A protein surface that mixes exposed hydrophobic side chains with charged ones poses an awkward problem: a binder has to cover the greasy parts without stranding the charges away from water. This site on a bacterial UPF0033 domain-containing protein is such a surface, and the binder is a three-helix miniprotein of 71 residues.

The target: MSEEIKVDKVMDLKGLPCPMPILKVTKGIKEVEIGQVIEVWSTDPGSINDFPSWARTRGHEILKIDPNGTVTKFYIKRLV

The starting binder: DEIDEEIREFARELERNFDSDAEVEEFLFLIDAFINLYDRIKDRERIRYFRRIEEVLLEKLRELERRRRND

A model of the two together, with the target as the first chain:
């Protein structure tokens, strides 16, 4: 089953060590409007825990986590 | 060494992309939360790394505060 999520911004953060992906997403999420979605690419293994914790703390929503080998894609909806 | 280079790259990215003391303060709170996370799973190498990141953020914050005082 393929879910079609409309993506408004893509952030390629492959190769960046934690915590740089979180810091860049903190800035990048503000570049979209409330209700819009960013797709974030990360190769840092800690991201699987970091992004859900970050989203909960910041008041945003993780719509999907799509692991694919060494790259994980996070679909994050801005709520505030 | 690779860790030192990663810290230097982080510092360069921080300087290039973030020039607000409020943003740096926000990042310090986030880093503290992640240090607590890694402490719970006892990942001491990750904690050590994040404490070095924290030092870079604190140095950046002091620099930004000095610049604002001089402006």
């Amino acid at each position: 089953m393929s879910e079609e999520i409309k993506v408004d911004k893509v952030m390629d953060l492959k190769g960046l060590p934690c915590p740089m992906p979180i810091l860049k997403v903190t800035k990048g999420i503000k570049e979209v409007e409330i209700g819009q979605v960013i797709e974030v690419w990360s190769t840092d293994p800690g991201s699987i825990n970091d992004f859900p914790s970050w989203a909960r703390t910041r008041g945003h929503e993780i719509l999907k986590i799509d692991p694919n080998g060494t790259v994980t894609k996070f679909y994050i909806k801005r709520l505030v | 060494d690779e860790i030192d280079e990663e810290i230097r790259e982080f510092a360069r990215e921080l300087e290039r992309n973030f020039d607000s003391d409020a943003e740096v303060e926000e990042f310090l709170f986030l880093i503290d939360a992640f240090i607590n996370l890694y402490d719970r799973i006892k990942d001491r190498e990750r904690i050590r790394y994040f404490r070095r990141i924290e030092e870079v953020l604190l140095e950046k914050l002091r620099e930004l505060e000095r610049r604002r005082r001089n402006d």

Every structure here is a computed model, and every binding outcome is a prediction rather than a measurement. Each round applies a few swaps to the best binder so far, called the template.

Would arginine 46 to valine and phenylalanine 50 to leucine strengthen the binder's grip? No, the predicted grip weakens. In the template, Arg46 forms a salt bridge with target Asp44, and Phe50 rests on the target's Cys18 and Pro19. The variant cannot be placed reliably, so its contacts are unknown.

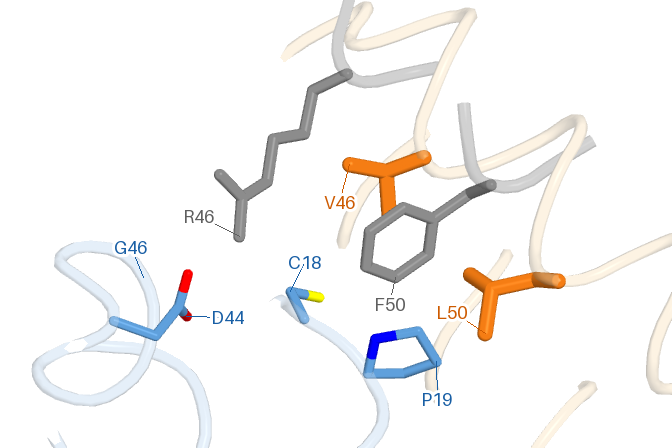
Phenylalanine 50 to leucine and arginine 46 to valine, with old side chains gray, new ones orange, and target Cys18, Pro19 and Asp44 blue. Dashes in these pictures mark polar contacts in a single prediction; the text goes by what most predictions agree on, which may be fewer bonds.

With asparagine 17 to phenylalanine, glutamate 26 to aspartate and arginine 46 to lysine, does binding go down? Yes, predicted binding drops sharply. The original residues make a backbone hydrogen bond to target Lys27 and salt bridges to target Lys30, Arg58 and Asp44. No trustworthy arrangement emerges to show which swap hurts.

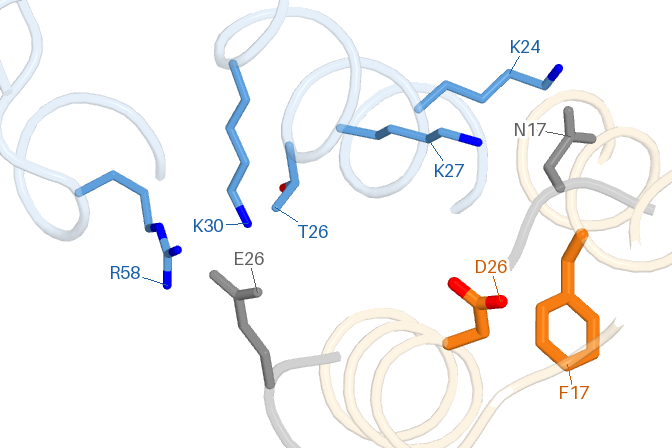
Glutamate 26 to aspartate and asparagine 17 to phenylalanine, overlaid on the earlier pose, near target Lys27, Lys30 and Arg58.

Tighter or looser after glutamate 6 to serine, asparagine 17 to glutamine and phenylalanine 50 to tyrosine? Tighter, by prediction, and this becomes the template. Ser6 settles against target Pro17, and Gln17 against target Leu23 and Lys27. Tyr50 keeps a ring on target Pro19 while hydrogen bonding to target Asp50. That dual role plausibly helps, though the three swaps share the credit.

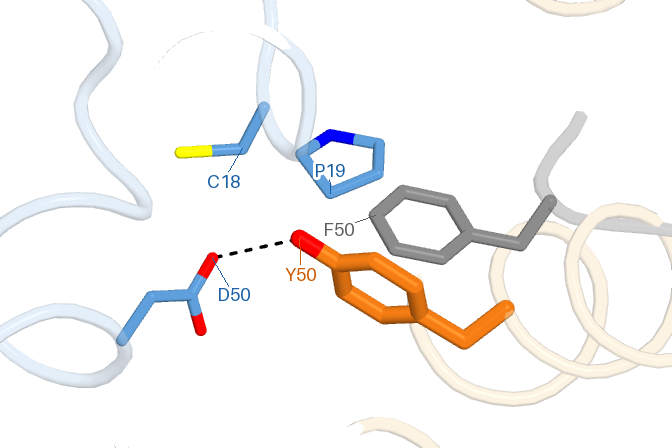
Phenylalanine 50 to tyrosine, with target Cys18, Pro19 and Asp50.

Do glutamine 17 to glutamate, phenylalanine 27 to leucine and asparagine 36 to alanine damage the interface? Yes, modelled binding suffers. Glu17 gains a salt bridge to target Lys24, but position 27 lets go of target Ile22 and Leu23, and Ala36 only grazes the surface. The binder shifts, pulling its Leu30 off target Trp54 and Thr57, so lost packing may outweigh the new charge pairing.

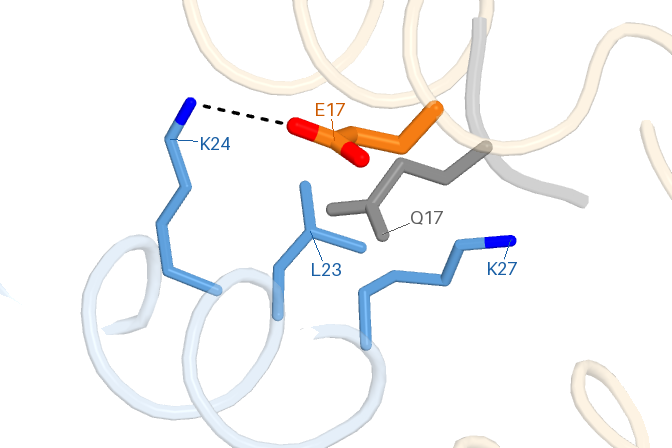
Glutamine 17 to glutamate, with target Leu23, Lys24 and Lys27.

Would phenylalanine 27 to valine, isoleucine 31 to valine and tyrosine 49 to glycine strengthen the grip? No, it is predicted to be far weaker, with no dependable placement. All three side chains shrink, probably removing cover from the target's Cys18, Pro19, Ile22 and Leu23. Glycine also cannot supply Tyr49's hydrogen bond to the target backbone.

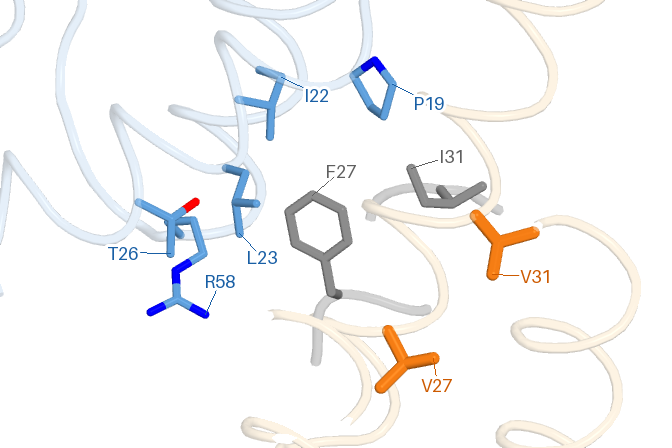
Phenylalanine 27 to valine and isoleucine 31 to valine, with target Pro19, Ile22 and Leu23.

With glutamate 26 to aspartate, phenylalanine 27 to isoleucine and leucine 37 to lysine, does binding go down? Yes, predicted binding falls steeply. The old residues meet target Arg58, Ile22, Leu23 and Asn49, while the new contacts are unresolved. Isoleucine, like valine, branches next to the backbone and may fit position 27 poorly.

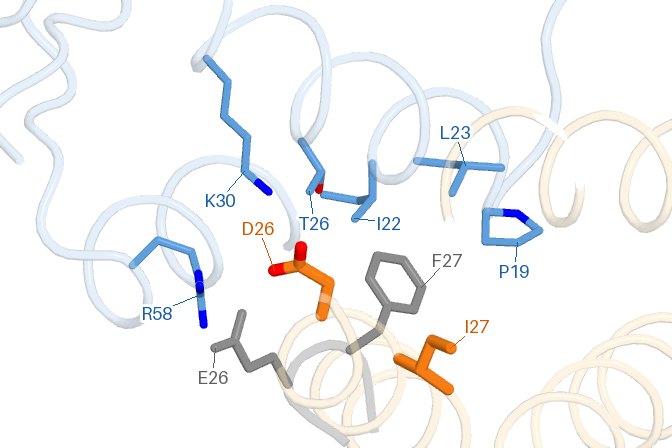
Glutamate 26 to aspartate and phenylalanine 27 to isoleucine, with target Ile22, Leu23 and Arg58.

Tighter or looser after leucine 30 to valine and leucine 37 to methionine? Much tighter in the model, and both swaps join the template. Val30 stays on target Trp54 and trades target Thr57 for Arg58, while Met37 keeps leucine's contact with target Asn49. The compact valine may let the helix seat better. The binder's Arg46 loses its salt bridge, so that pair appears dispensable.

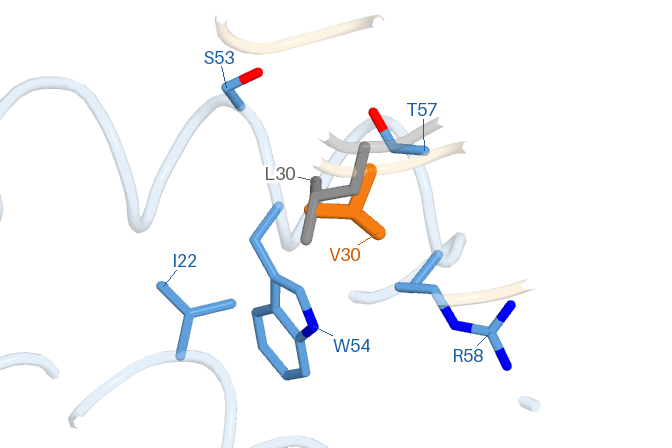
Leucine 30 to valine, with target Trp54, Thr57 and Arg58.

Do arginine 46 to methionine and tyrosine 50 to tryptophan damage the interface? Yes, binding is expected to suffer badly. Met46 gives up arginine's faint contacts. Trp50 still covers target Cys18 and Pro19 but lacks tyrosine's hydrogen bond to target Asp50, which may leave that charge less well satisfied.

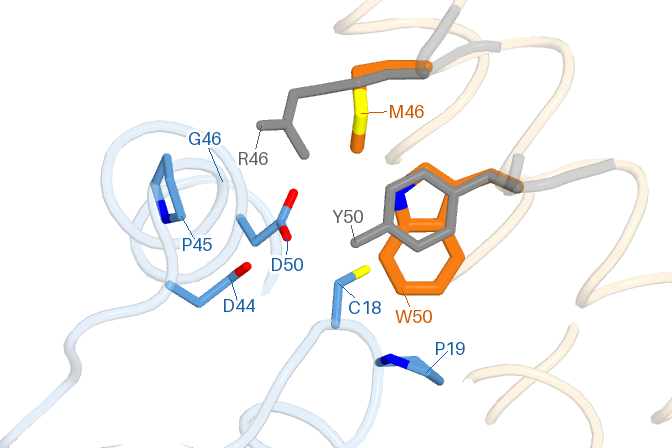
Tyrosine 50 to tryptophan and arginine 46 to methionine, with target Pro19, Asp44 and Asp50.

Would glutamate 9 to isoleucine, valine 30 to alanine and methionine 37 to histidine strengthen the grip? No, the computed grip weakens greatly. His37 adds a hydrogen bond to target Asn49, and Ile9 remains marginal. Ala30 hardly reaches target Trp54 and leaves target Arg58, suggesting that alanine is too small here.

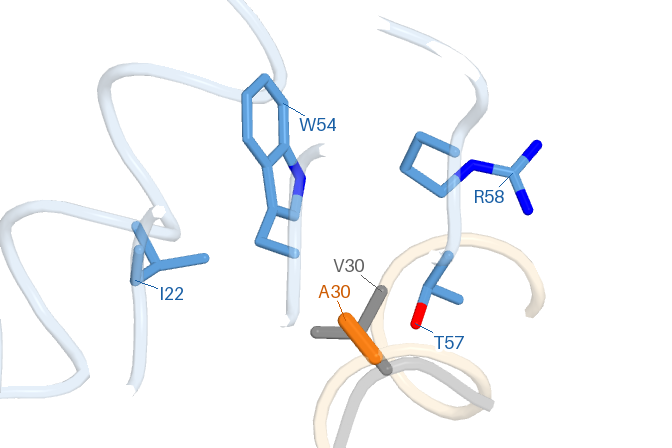
Valine 30 to alanine, with target Trp54, Thr57 and Arg58.

With alanine 22 to glutamate, glutamate 26 to aspartate and phenylalanine 29 to glutamate, does binding go down? No, predicted binding goes up, and the template takes all three. Asp26 retains the salt bridge to target Arg58, Glu29 only brushes target Thr57 where phenylalanine packed, and Glu22 has no lasting contact. The contacts don't explain the gain, though extra negative charge may suit this basic part of the target.

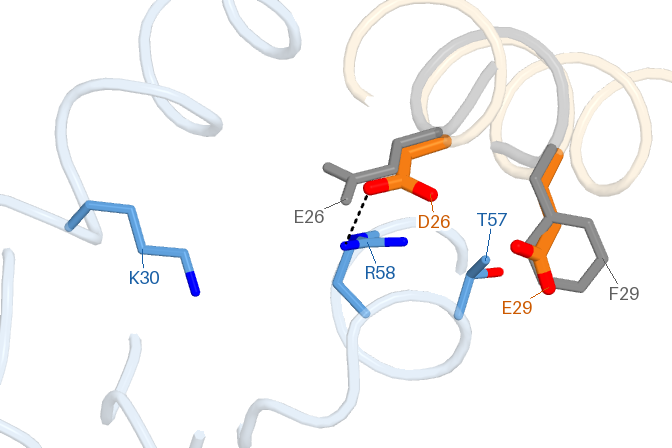
Glutamate 26 to aspartate and phenylalanine 29 to glutamate, with target Lys30, Thr57 and Arg58.

Tighter or looser after glutamate 23 to aspartate, arginine 46 to glycine and tyrosine 49 to threonine? Looser, the model predicts. The shorter Asp23 loses a salt bridge to target Lys27, and Gly46 sheds only slight contacts. Thr49 gives up tyrosine's packing and its hydrogen bond to the backbone of target Cys18. Reach seems to matter at 23 and 49.

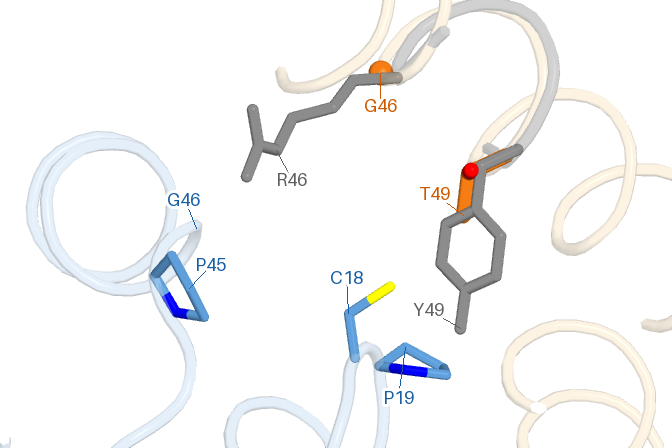
Tyrosine 49 to threonine and arginine 46 to glycine, with target Cys18, Pro19 and Pro45.

Do phenylalanine 10 to histidine, isoleucine 31 to valine and phenylalanine 34 to proline damage the interface? Yes, predicted binding suffers severely, and no convincing complex forms. In the template, Phe10 covers target Pro19 and Leu23, Ile31 skims that proline, and Phe34 spans target Ile22, Asp50, Ser53 and Trp54. Besides removing a ring, proline probably distorts the binder's second helix.

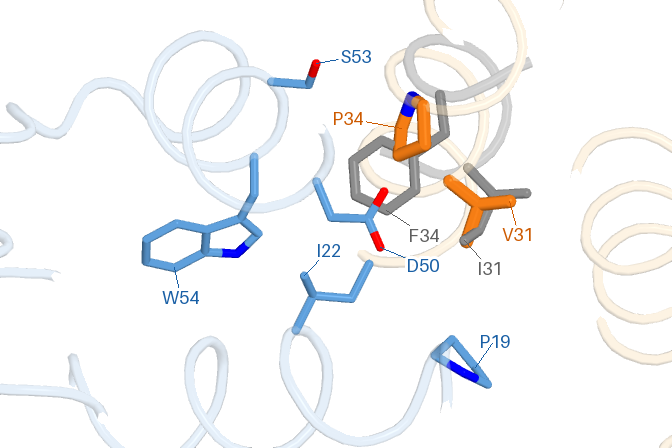
Phenylalanine 34 to proline and isoleucine 31 to valine, with target Pro19, Ile22 and Trp54.

Would glutamate 15 to arginine and phenylalanine 34 to asparagine strengthen the grip? No, the modelled grip weakens. Position 15 makes no stable target contact either way. Asn34 hydrogen bonds to target Asp50 and Ser53 but abandons target Ile22 and Trp54, and those bonds apparently fail to repay the lost hydrophobic packing.

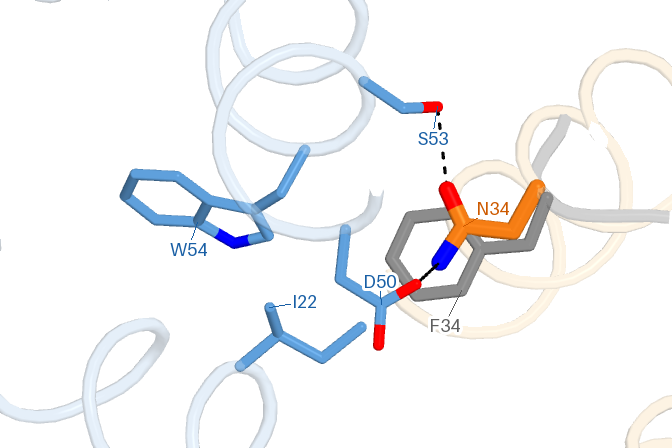
Phenylalanine 34 to asparagine, with target Ile22, Asp50, Ser53 and Trp54.

With phenylalanine 27 to leucine, phenylalanine 34 to isoleucine and tyrosine 49 to leucine, does binding go down? Yes, predicted binding drops a long way. Leu27 disengages, Ile34 moves onto target Pro19, and Leu49 touches target Cys18 without the hydrogen bond. The whole binder shifts, perhaps because three rings vanish together.

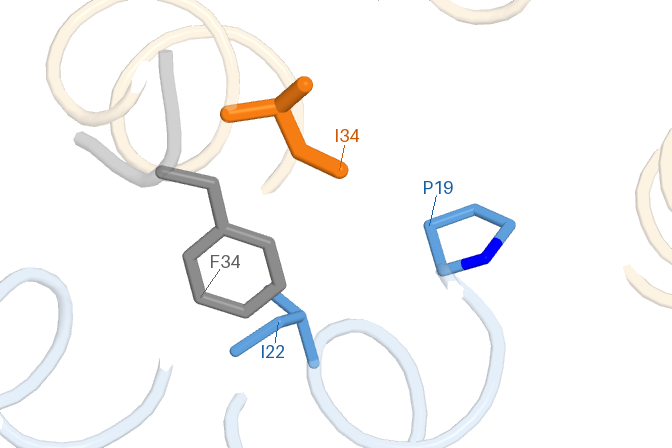
Phenylalanine 34 to isoleucine, with the old binder overlaid on the new pose, near target Pro19 and Ile22.

Tighter or looser after glutamate 9 to methionine, phenylalanine 27 to leucine and alanine 33 to glycine? Tighter, as computed, giving a new template. Met9 lies across target Pro17 as well as Met20, a plausible hydrophobic gain, and Gly33 stays peripheral. Leu27 holds target Leu23 but not Ile22, while the binder's Phe18 gains target Leu23 and Thr26. Leucine 27 also appears in two earlier setbacks, so its company seems to matter.

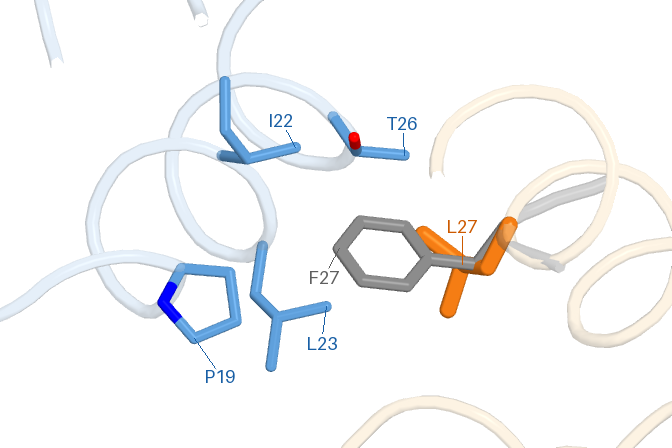
Phenylalanine 27 to leucine, with target Ile22, Leu23 and Thr26.

Do phenylalanine 34 to asparagine, isoleucine 41 to methionine and arginine 44 to proline damage the interface? Yes, expected binding suffers heavily. Met41 gains packing against target Asn49, but Asn34 exchanges the ring's broad contact for a hydrogen bond to target Ser53. Position 44 stays off the target, though proline may unsettle the binder's third helix.

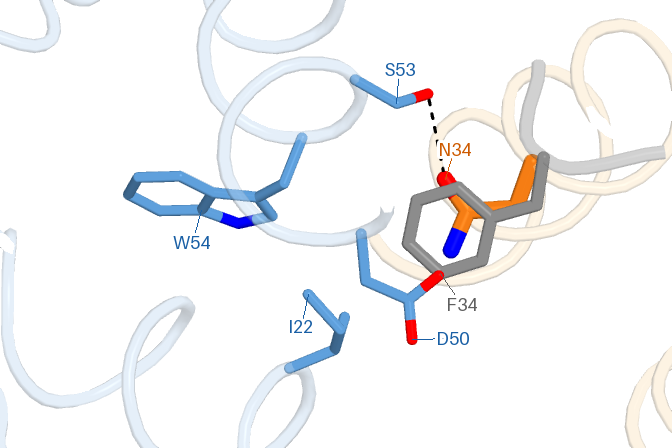
Phenylalanine 34 to asparagine, beside target Ile22, Asp50, Ser53 and Trp54.

Would methionine 9 to aspartate, glutamate 13 to tryptophan and glutamate 29 to proline strengthen the grip? No, the predicted grip is much weaker. Asp9 leaves target Pro17 and Met20. Trp13 reaches target Lys27 but forfeits the salt bridge to target Lys24. Pro29 eases off target Thr57 and may strain its helix.

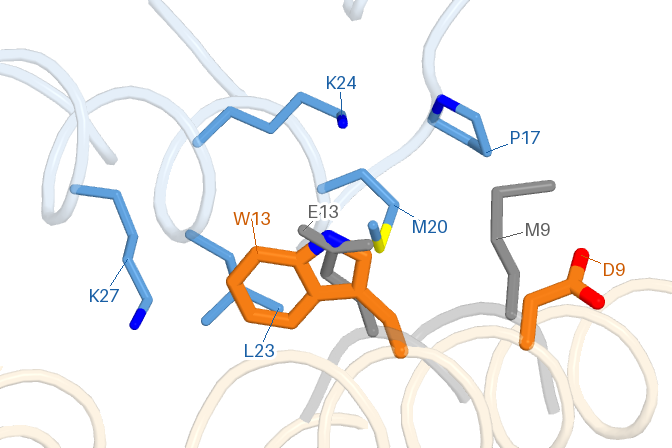
Glutamate 13 to tryptophan and methionine 9 to aspartate, with target Pro17, Met20 and Lys24.

The best design overall is the template that acquires Met9, Leu27 and Gly33, also carrying Ser6, Gln17, Glu22, Asp26, Glu29, Val30, Met37 and Tyr50 from earlier rounds. It is predicted to bind far better than the start, with a confidently modelled interface.

Its sequence: DEIDESIRMFARELERQFDSDEEVEDLLEVIDGFINMYDRIKDRERIRYYRRIEEVLLEKLRELERRRRND

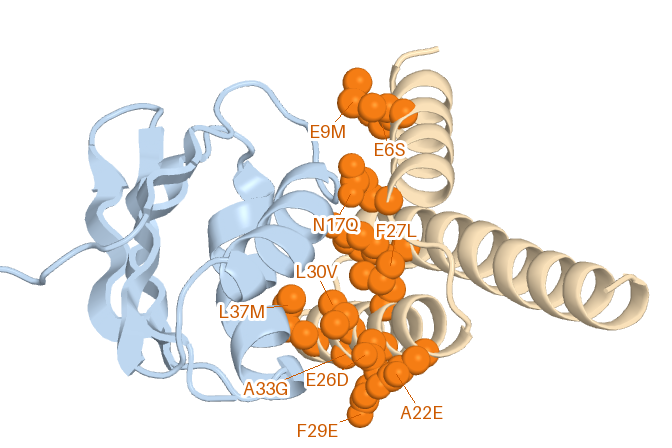
The final complex, with the target pale blue, the binder pale orange and side chains that differ from the start as orange spheres.

So what does this target want? Because the swaps come in groups, single-position lessons are inferences. The predictions favor hydrophobic cover over the target's Pro17, Pro19, Met20 and Leu23, supplied by the binder's Met9, Phe10, Phe18, Leu27 and Ile53. Against target Trp54 they favor a phenylalanine ring at 34 and a compact valine at 30, with Met37 nearby on target Asn49. Tyrosines suit the spots where greasy and polar surfaces meet: the binder's Tyr38 and Tyr50 hydrogen bond to target Asp50, and its Tyr49 to the backbone of target Cys18. Acids at binder positions 13, 23 and 26 pair with target Lys24, Lys27 and Arg58, respectively.

The predictions go against designs that put proline in the helices, shrink position 30 to alanine, place valine or isoleucine at 27, strip the tyrosines at 49 and 50, or trade the ring at 34 for polar contacts.